The target, a DUF3303 domain-containing protein from Alphaproteobacteria: MLFRIDYSVDVSNVPAAQERFATMDEKWDGLNLIGRWHEAGNKGFMIVEAEDMVSVGTFCHQWSDLCDLNAVPLMTDEQVGQILSA

The starting binder, an antibody Fv: VH: EVQLVESGGGLVKPGGSLRLSCAASGFPFSSKFMNWVRQAPGKGLEWVGRIGSQNNGSPTDYAAPVKGRFTISRDDSKNTLYLQMNSLKSEDTAVYYCTTLYRDSDDDTIFSYWGQGTLVTVSS VL: QSVLTQPPSVSGAPGQRVTISCTGSSSILGDGRSVYWYQQLPGTAPKLIIYGDDERSSGVPDRFSASKSGPSASLAITGLQAEDEADYYCQSLVFGGIIRLVFGTGTKVTVL

Here is the predicted structure of the unmutated complex.
Amino acid sequence: MLFRIDYSVDVSNVPAAQERFATMDEKWDGLNLIGRWHEAGNKGFMIVEAEDMVSVGTFCHQWSDLCDLNAVPLMTDEQVGQILSA
Amino acid sequence: EVQLVESGGGLVKPGGSLRLSCAASGFPFSSKFMNWVRQAPGKGLEWVGRIGSQNNGSPTDYAAPVKGRFTISRDDSKNTLYLQMNSLKSEDTAVYYCTTLYRDSDDDTIFSYWGQGTLVTVSS
Amino acid sequence: QSVLTQPPSVSGAPGQRVTISCTGSSSILGDGRSVYWYQQLPGTAPKLIIYGDDERSSGVPDRFSASKSGPSASLAITGLQAEDEADYYCQSLVFGGIIRLVFGTGTKVTVL
């Protein structure tokens, strides 16, 4: 199942988030990272393939004290086609 | 017990090349940023460069004096960090340390481990 | 290039207090940036003694303390002992185009 995980970092948390990013052992259990992009302005997102929602939630929990995170499930063209043919 | 052990240092002529290795054990090497830091005889510590974890695509950053001449790589299956040094100059003479600075995800403790260093002498 | 400035040396008698300053630009050591302190005993690799501005690493005596205020950080050693004779470095993580470590110029502590 594909997810987009958006993040934003409040200005007051930027130094701490930068340090954690540079030093933290991120855990990726149950996730396959397709890509991660960092926008100008303390925001970014990643696309992951996830085994289940617990895997997504476990990853987000590593950051939820410093970042606002939003995980959005995604459909492929194939899945949209399955819906339209039902 | 955490260990970082550098090897491959020695005497080399200006313009020459040398490859340093750093064998790591006792911590989750594959998930850590790793750094090279050097110290010229009687001088202070100077950051050389870093490499990120494989999950982040092993991104590298280099200090300006070595950019384009030095290459950092890692082999996570062997828990080994490498520094390829090309076009060596006399100012590259230093003890080279591999080191990590990382946060334990469970209790926020910060750890830093350093090897013993390996001496590189660039002299004609 | 970015630098963290420290005094070249400080000295004190056994039992005295010494302090080591570490200063840099706001981009290197401003509010919200963490400072790290390392001790390097003669002939050995550096050892982390302070992280997160003021947290002691495991096994570091409480006579070592640190603080940070704006672009200024300080390491204090109270009850100075002969084994404290070493070089001391502050360090920050810098984020500007690339992620890099910036070390201070180093301070030699001499026990008289």

The site covered a helical stretch from Pro15 to Thr23, the loop from Met24 to Trp28, the strand residues Leu33 and Arg36, and Gln62 in another helix. Target residues carry no prefix here, while antibody residues are marked H: (heavy) or L: (light) and numbered sequentially along each chain.

All structures and outcomes below were computed, and none was measured. Each variant was compared with the baseline, the best design up to that point. The first baseline was the starting antibody, which the model could not place reliably on the target.

## Variant 1: asparagines in CDR-H1 and CDR-L1

H:p.Ser31Asn + L:p.Tyr36Asn ranked about level with the baseline. A small hydroxyl and an aromatic ring each became an amide, but the binding mode stayed uncertain, leaving no contacts to interpret. Neither change was kept.

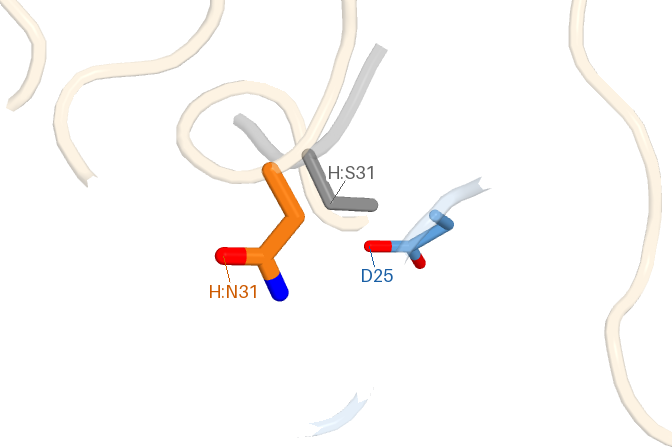
H:p.Ser31Asn near target Asp25, with the old side chain in gray, the new one in orange and the target in blue. These views use one predicted model apiece and draw its polar contacts as dashes; the text follows the consensus of the predictions, so the two can differ.

## Variant 2: threonine and phenylalanines

With H:p.Asn55Thr + H:p.Tyr102Phe + L:p.Tyr36Phe, predicted affinity hardly moved. Branching a CDR-H2 side chain and removing tyrosine hydroxyls from CDR-H3 and CDR-L1 still gave no dependable complex, so the baseline stood.

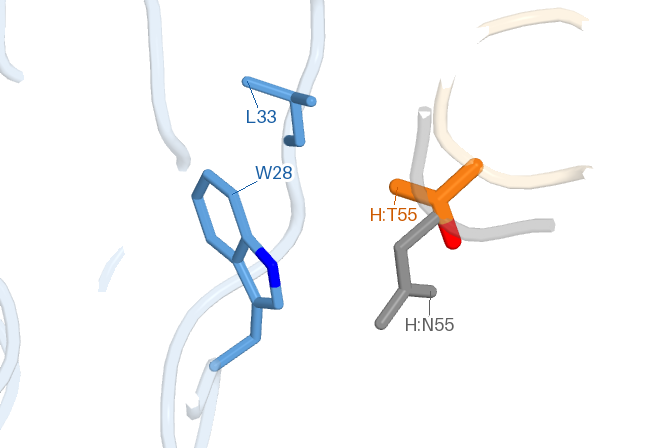
H:p.Asn55Thr with target Trp28 and Leu33.

## Variant 3: alanines and a leucine

The predicted effect of H:p.Phe33Ala + H:p.Ser105Ala + L:p.Ser34Leu was neutral. These changes removed a CDR-H1 ring and made CDR-H3 and CDR-L1 less polar. The antibody's placement remained unresolved, and they were dropped.

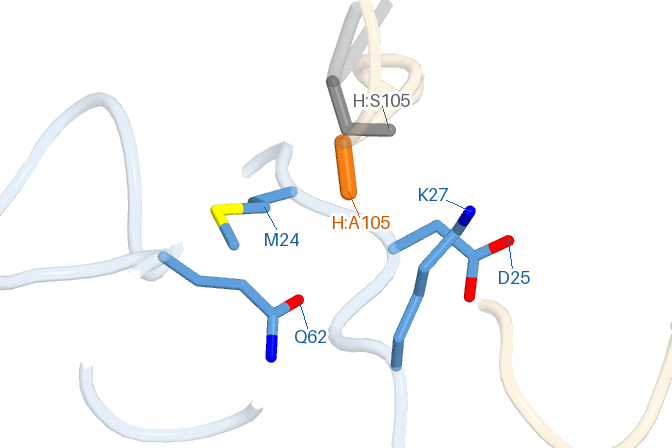
H:p.Ser105Ala with target Met24, Asp25, Lys27 and Gln62.

## Variant 4: rings in CDR-H2 and CDR-H3

H:p.Asn55His + H:p.Ile110Tyr ranked better and became the baseline. The model now gave a credible complex, with H:His55 resting against Trp28 and Leu33, and H:Tyr110 against Thr23. Histidine's flat ring plausibly suited that hydrophobic patch better than asparagine or the threonine tried earlier, though the gain could not be divided between the changes.

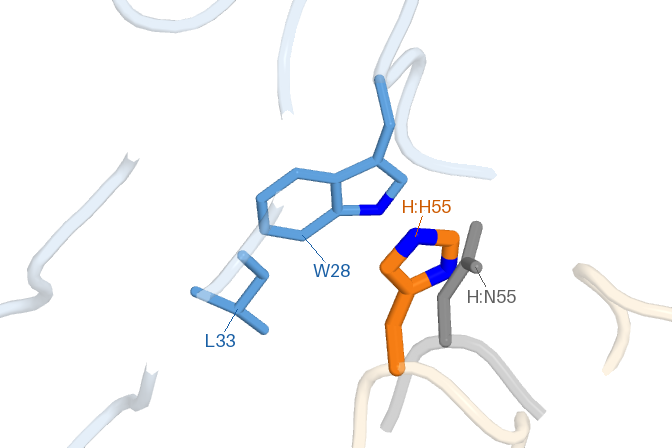
H:p.Asn55His with target Trp28 and Leu33.

## Variant 5: tyrosine at L:34

L:p.Ser34Tyr left predicted affinity about where it was. In CDR-L1, L:Ser34 had made a backbone hydrogen bond with Glu19, whereas the tyrosine packed against that residue, and L:Phe95 lost its own contact with Glu19. Gains and losses may have cancelled, and the baseline kept its serine.

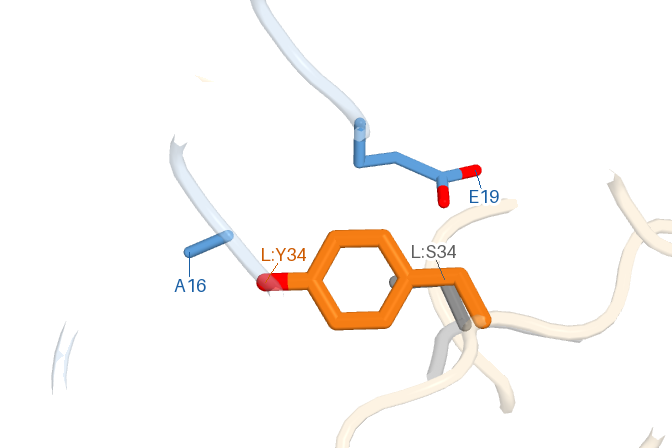
L:p.Ser34Tyr with target Ala16 and Glu19.

## Variant 6: proline at H:105

By the model, H:p.Ser105Pro was about as likely to bind as the baseline. This CDR-H3 serine had touched Lys27, and proline reached Met24 as well. The extra nonpolar contact apparently added little by itself, and the change was not adopted.

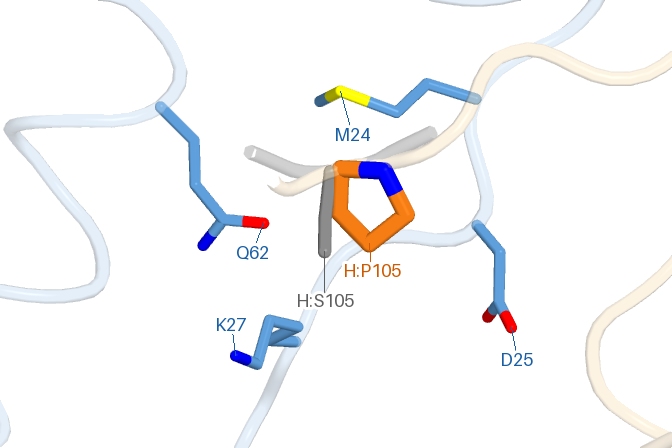
H:p.Ser105Pro with target Met24, Asp25, Lys27 and Gln62.

## Variant 7: arginines and a threonine

Predicted affinity fell sharply with H:p.Lys32Arg + H:p.Leu101Thr + L:p.Tyr36Arg. In the baseline, H:Lys32 formed a salt bridge with Asp25, L:Tyr36 lay against Glu19 and hydrogen-bonded to it, and H:Leu101 grazed Thr23. The variant had no reliable binding mode and was discarded. Arginine might have seemed a natural partner for those acidic residues, but shape may have mattered as much as charge. No single change could be blamed.

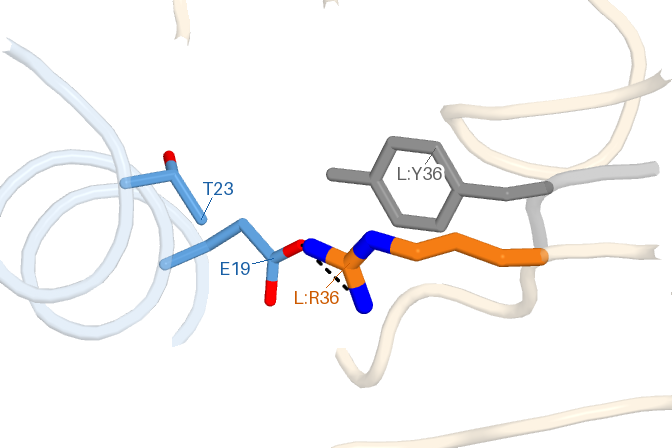
L:p.Tyr36Arg with target Glu19 and Thr23.

## Variant 8: glycine, asparagine and glutamate

H:p.Ser31Gly + L:p.Ser34Asn + L:p.Ile99Glu ranked far worse. The model could no longer settle on a complex, and the baseline stayed. Glycine removed the side chain of H:Ser31, a hydrogen-bond partner of Asp25, while asparagine replaced the serine beside Glu19. Glutamate put a charge where L:Ile99, in CDR-L3, had covered the methyl group of Ala22. Burying that charge could have been costly, although it was never tested alone.

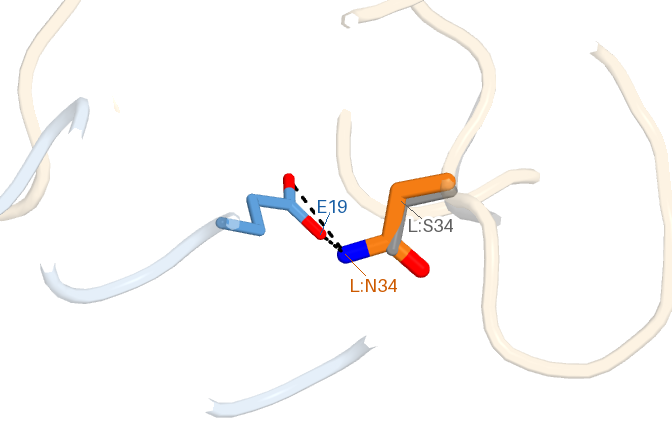
L:p.Ser34Asn with target Glu19.

## Variant 9: leucine, proline and tyrosine

H:p.Arg103Leu + H:p.Ser105Pro + L:p.Ser34Tyr was predicted to boost binding, and all three were carried forward. H:Arg103 had sat against the target's Arg20, bringing like charges together. Leucine removed that charge, packed against Met24 and preserved the backbone-to-backbone hydrogen bonds with Thr23 and Asp25.

H:Pro105 contacted Met24, Asp25, Lys27 and Gln62, and L:Tyr34 leaned on Glu19. Elsewhere, H:Tyr110 gained a hydrogen bond to Thr23, while H:Asp106 lost its salt bridge with Lys27. Because the proline and tyrosine had each been neutral alone, relief of charge repulsion was an attractive explanation, but the changes may have worked together.

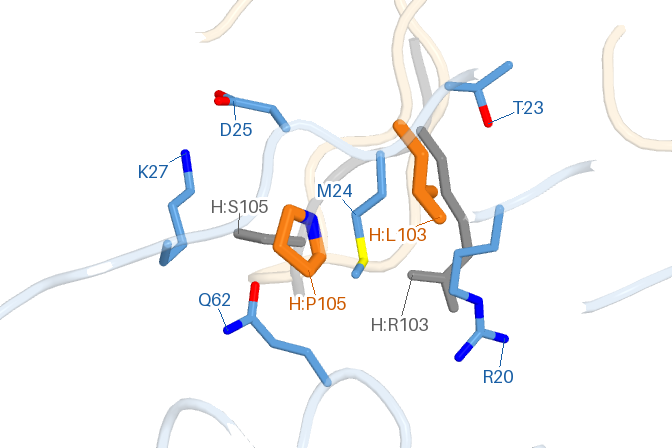
H:p.Arg103Leu + H:p.Ser105Pro with target Arg20, Thr23, Met24, Asp25, Lys27 and Gln62.

## Variant 10: threonine at H:107

Predicted affinity rose with H:p.Asp107Thr, which joined the baseline. Neither residue made a lasting contact with the target, although L:Tyr36 picked up packing against Glu19. Removing a charge from the acidic CDR-H3 may have helped indirectly, but the local contacts did not explain the gain.

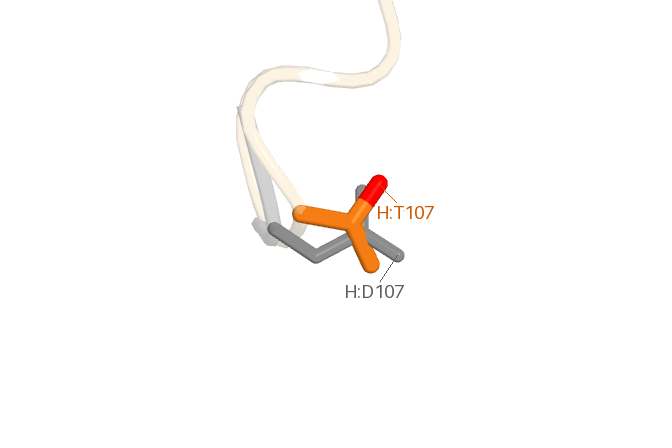
H:p.Asp107Thr, with no target residue close enough to be drawn.

## Variant 11: histidine at H:56

H:p.Asn56His made the antibody more likely to bind, by the model, and was retained. The CDR-H2 asparagine had hydrogen-bonded to Arg36. Histidine instead bonded to the backbone of Phe21 and packed against that residue. Its ring probably helped by adding a packing surface while still allowing a polar contact.

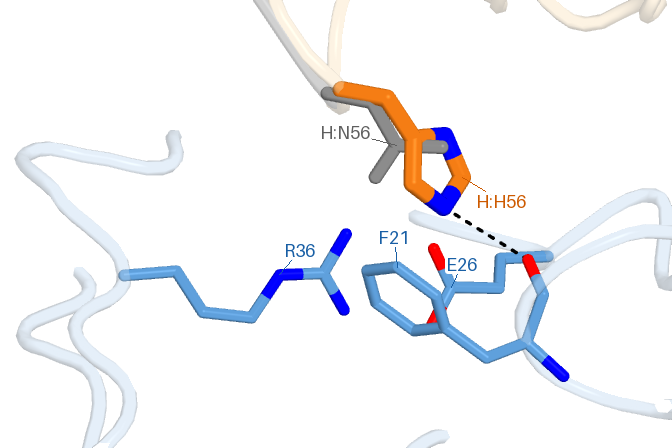
H:p.Asn56His with target Phe21, Glu26 and Arg36.

## Variant 12: aliphatic residues at H:33 and H:103

The predicted effect of H:p.Phe33Leu + H:p.Leu103Ile was strongly negative. H:Phe33 had covered Ala22 and Thr23, while H:Leu103 now packed against Arg20 and Met24 alongside its backbone bonds. No trustworthy complex survived the swaps, and both were rejected. Losing the flat ring, or placing a branch next to the hydrogen-bonded backbone, could have spoiled the fit even though both positions stayed hydrophobic.

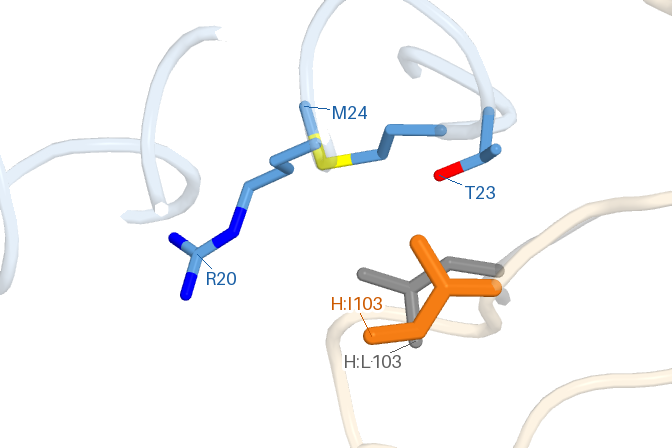
H:p.Leu103Ile with target Arg20, Thr23 and Met24.

## Variant 13: tyrosine, glutamine and glutamate

H:p.Lys32Tyr + H:p.Tyr110Gln + L:p.Phe95Glu was predicted to diminish binding greatly. The model lost confidence in the complex, and the baseline held. Together, the changes removed the charge that paired with Asp25, the ring that packed against and bonded to Thr23, and the ring that covered Gln18 and Ala22. The new glutamate might also have been repelled by nearby Glu19. Any of these could have contributed.

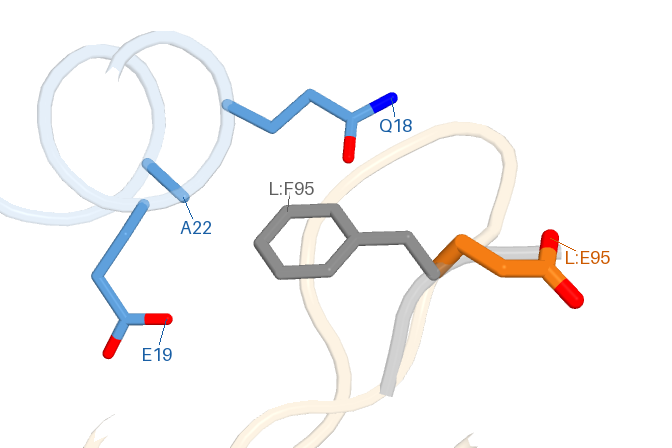
L:p.Phe95Glu, with the variant overlaid on the earlier design's pose, beside target Gln18, Glu19 and Ala22.

## Variant 14: position 53 in both chains

H:p.Ser53Asn + L:p.Asp53Ser ranked better and formed the new baseline. Neither original residue, in CDR-H2 or CDR-L2, had consistently touched the target. Afterward, H:Asn53 just brushed Met24 and L:Ser53 remained out of contact. H:His56 traded its bond to the Phe21 backbone for one to Arg36, and H:Lys32 lost packing against Asp25 but kept the salt bridge. These mixed shifts gave no clear reason for the improvement.

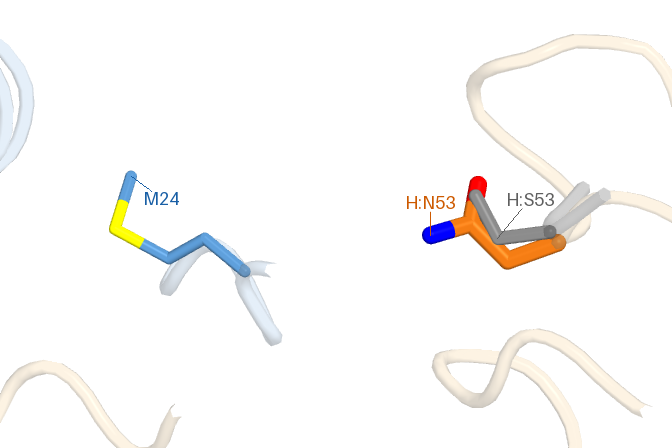
H:p.Ser53Asn with target Met24.

## Variant 15: valine at H:101

H:p.Leu101Val made little difference to predicted affinity. Both side chains only grazed Thr23, which suggested that this CDR-H3 position had room for a smaller hydrophobic residue. The leucine stayed.

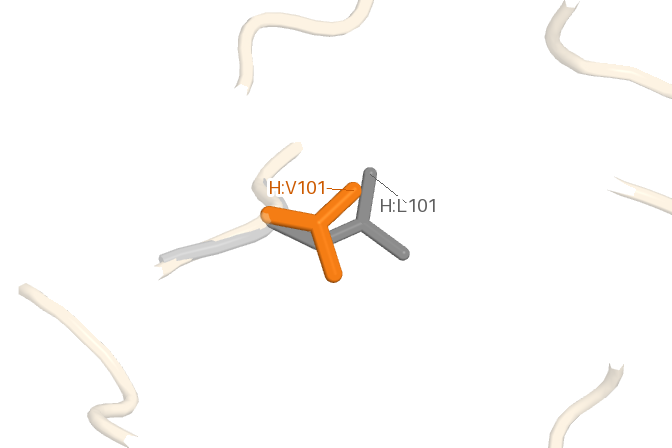
H:p.Leu101Val, with no target residue near enough to be shown.

## The resulting antibody

Variant 14 was the best overall, ranking far better than the start and giving a confidently predicted interface. It carried H:p.Ser53Asn + H:p.Asn55His + H:p.Asn56His + H:p.Arg103Leu + H:p.Ser105Pro + H:p.Asp107Thr + H:p.Ile110Tyr + L:p.Ser34Tyr + L:p.Asp53Ser.

Its sequence: VH: EVQLVESGGGLVKPGGSLRLSCAASGFPFSSKFMNWVRQAPGKGLEWVGRIGNQHHGSPTDYAAPVKGRFTISRDDSKNTLYLQMNSLKSEDTAVYYCTTLYLDPDTDTYFSYWGQGTLVTVSS VL: QSVLTQPPSVSGAPGQRVTISCTGSSSILGDGRYVYWYQQLPGTAPKLIIYGSDERSSGVPDRFSASKSGPSASLAITGLQAEDEADYYCQSLVFGGIIRLVFGTGTKVTVL

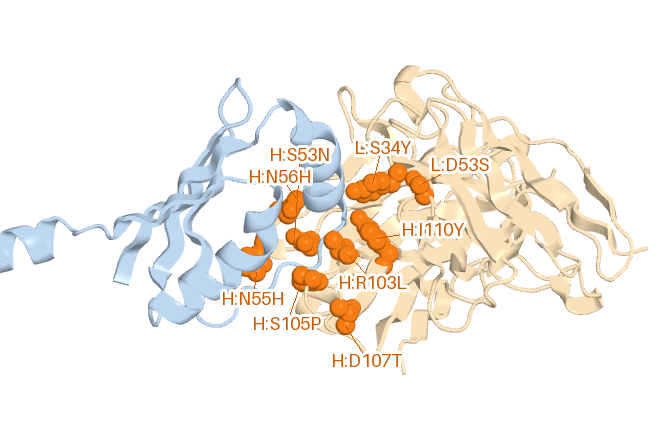
The whole final complex, with the target in pale blue, the binder in pale orange and the side chains that differ from the start as orange spheres.

## What the predictions favored

Along the helix, the predictions favored aromatic and hydrophobic cover: H:Phe33, L:Phe95 and L:Ile99 around Ala22, H:Tyr110 on Thr23, and L:Tyr34, L:Tyr36 and L:Leu93 around Glu19. The tyrosines at H:110 and L:36 also supplied hydrogen bonds, as did H:Arg50 to the Ala22 backbone and L:Arg33 to Gln18 and the Pro15 backbone.

At the loop, the preferred arrangement was an uncharged leucine at H:103, with its backbone bonded to Thr23 and Asp25, and a proline at H:105. Polar partners surrounded it: H:Ser31 and H:Lys32 for Asp25, and H:Asp104 for Lys27. In CDR-H2, histidines combined packing with hydrogen bonding, H:His55 at Trp28 and Leu33, and H:His56 at Phe21 and Arg36. Less negative charge at H:107 and L:53 also accompanied gains, for unclear reasons.

The predictions argued against a positive charge beside Arg20, acidic residues over Ala22, and replacing the rings on the helix or the lysine at Asp25. Those warnings came from combined changes, so each individual cause remained an inference.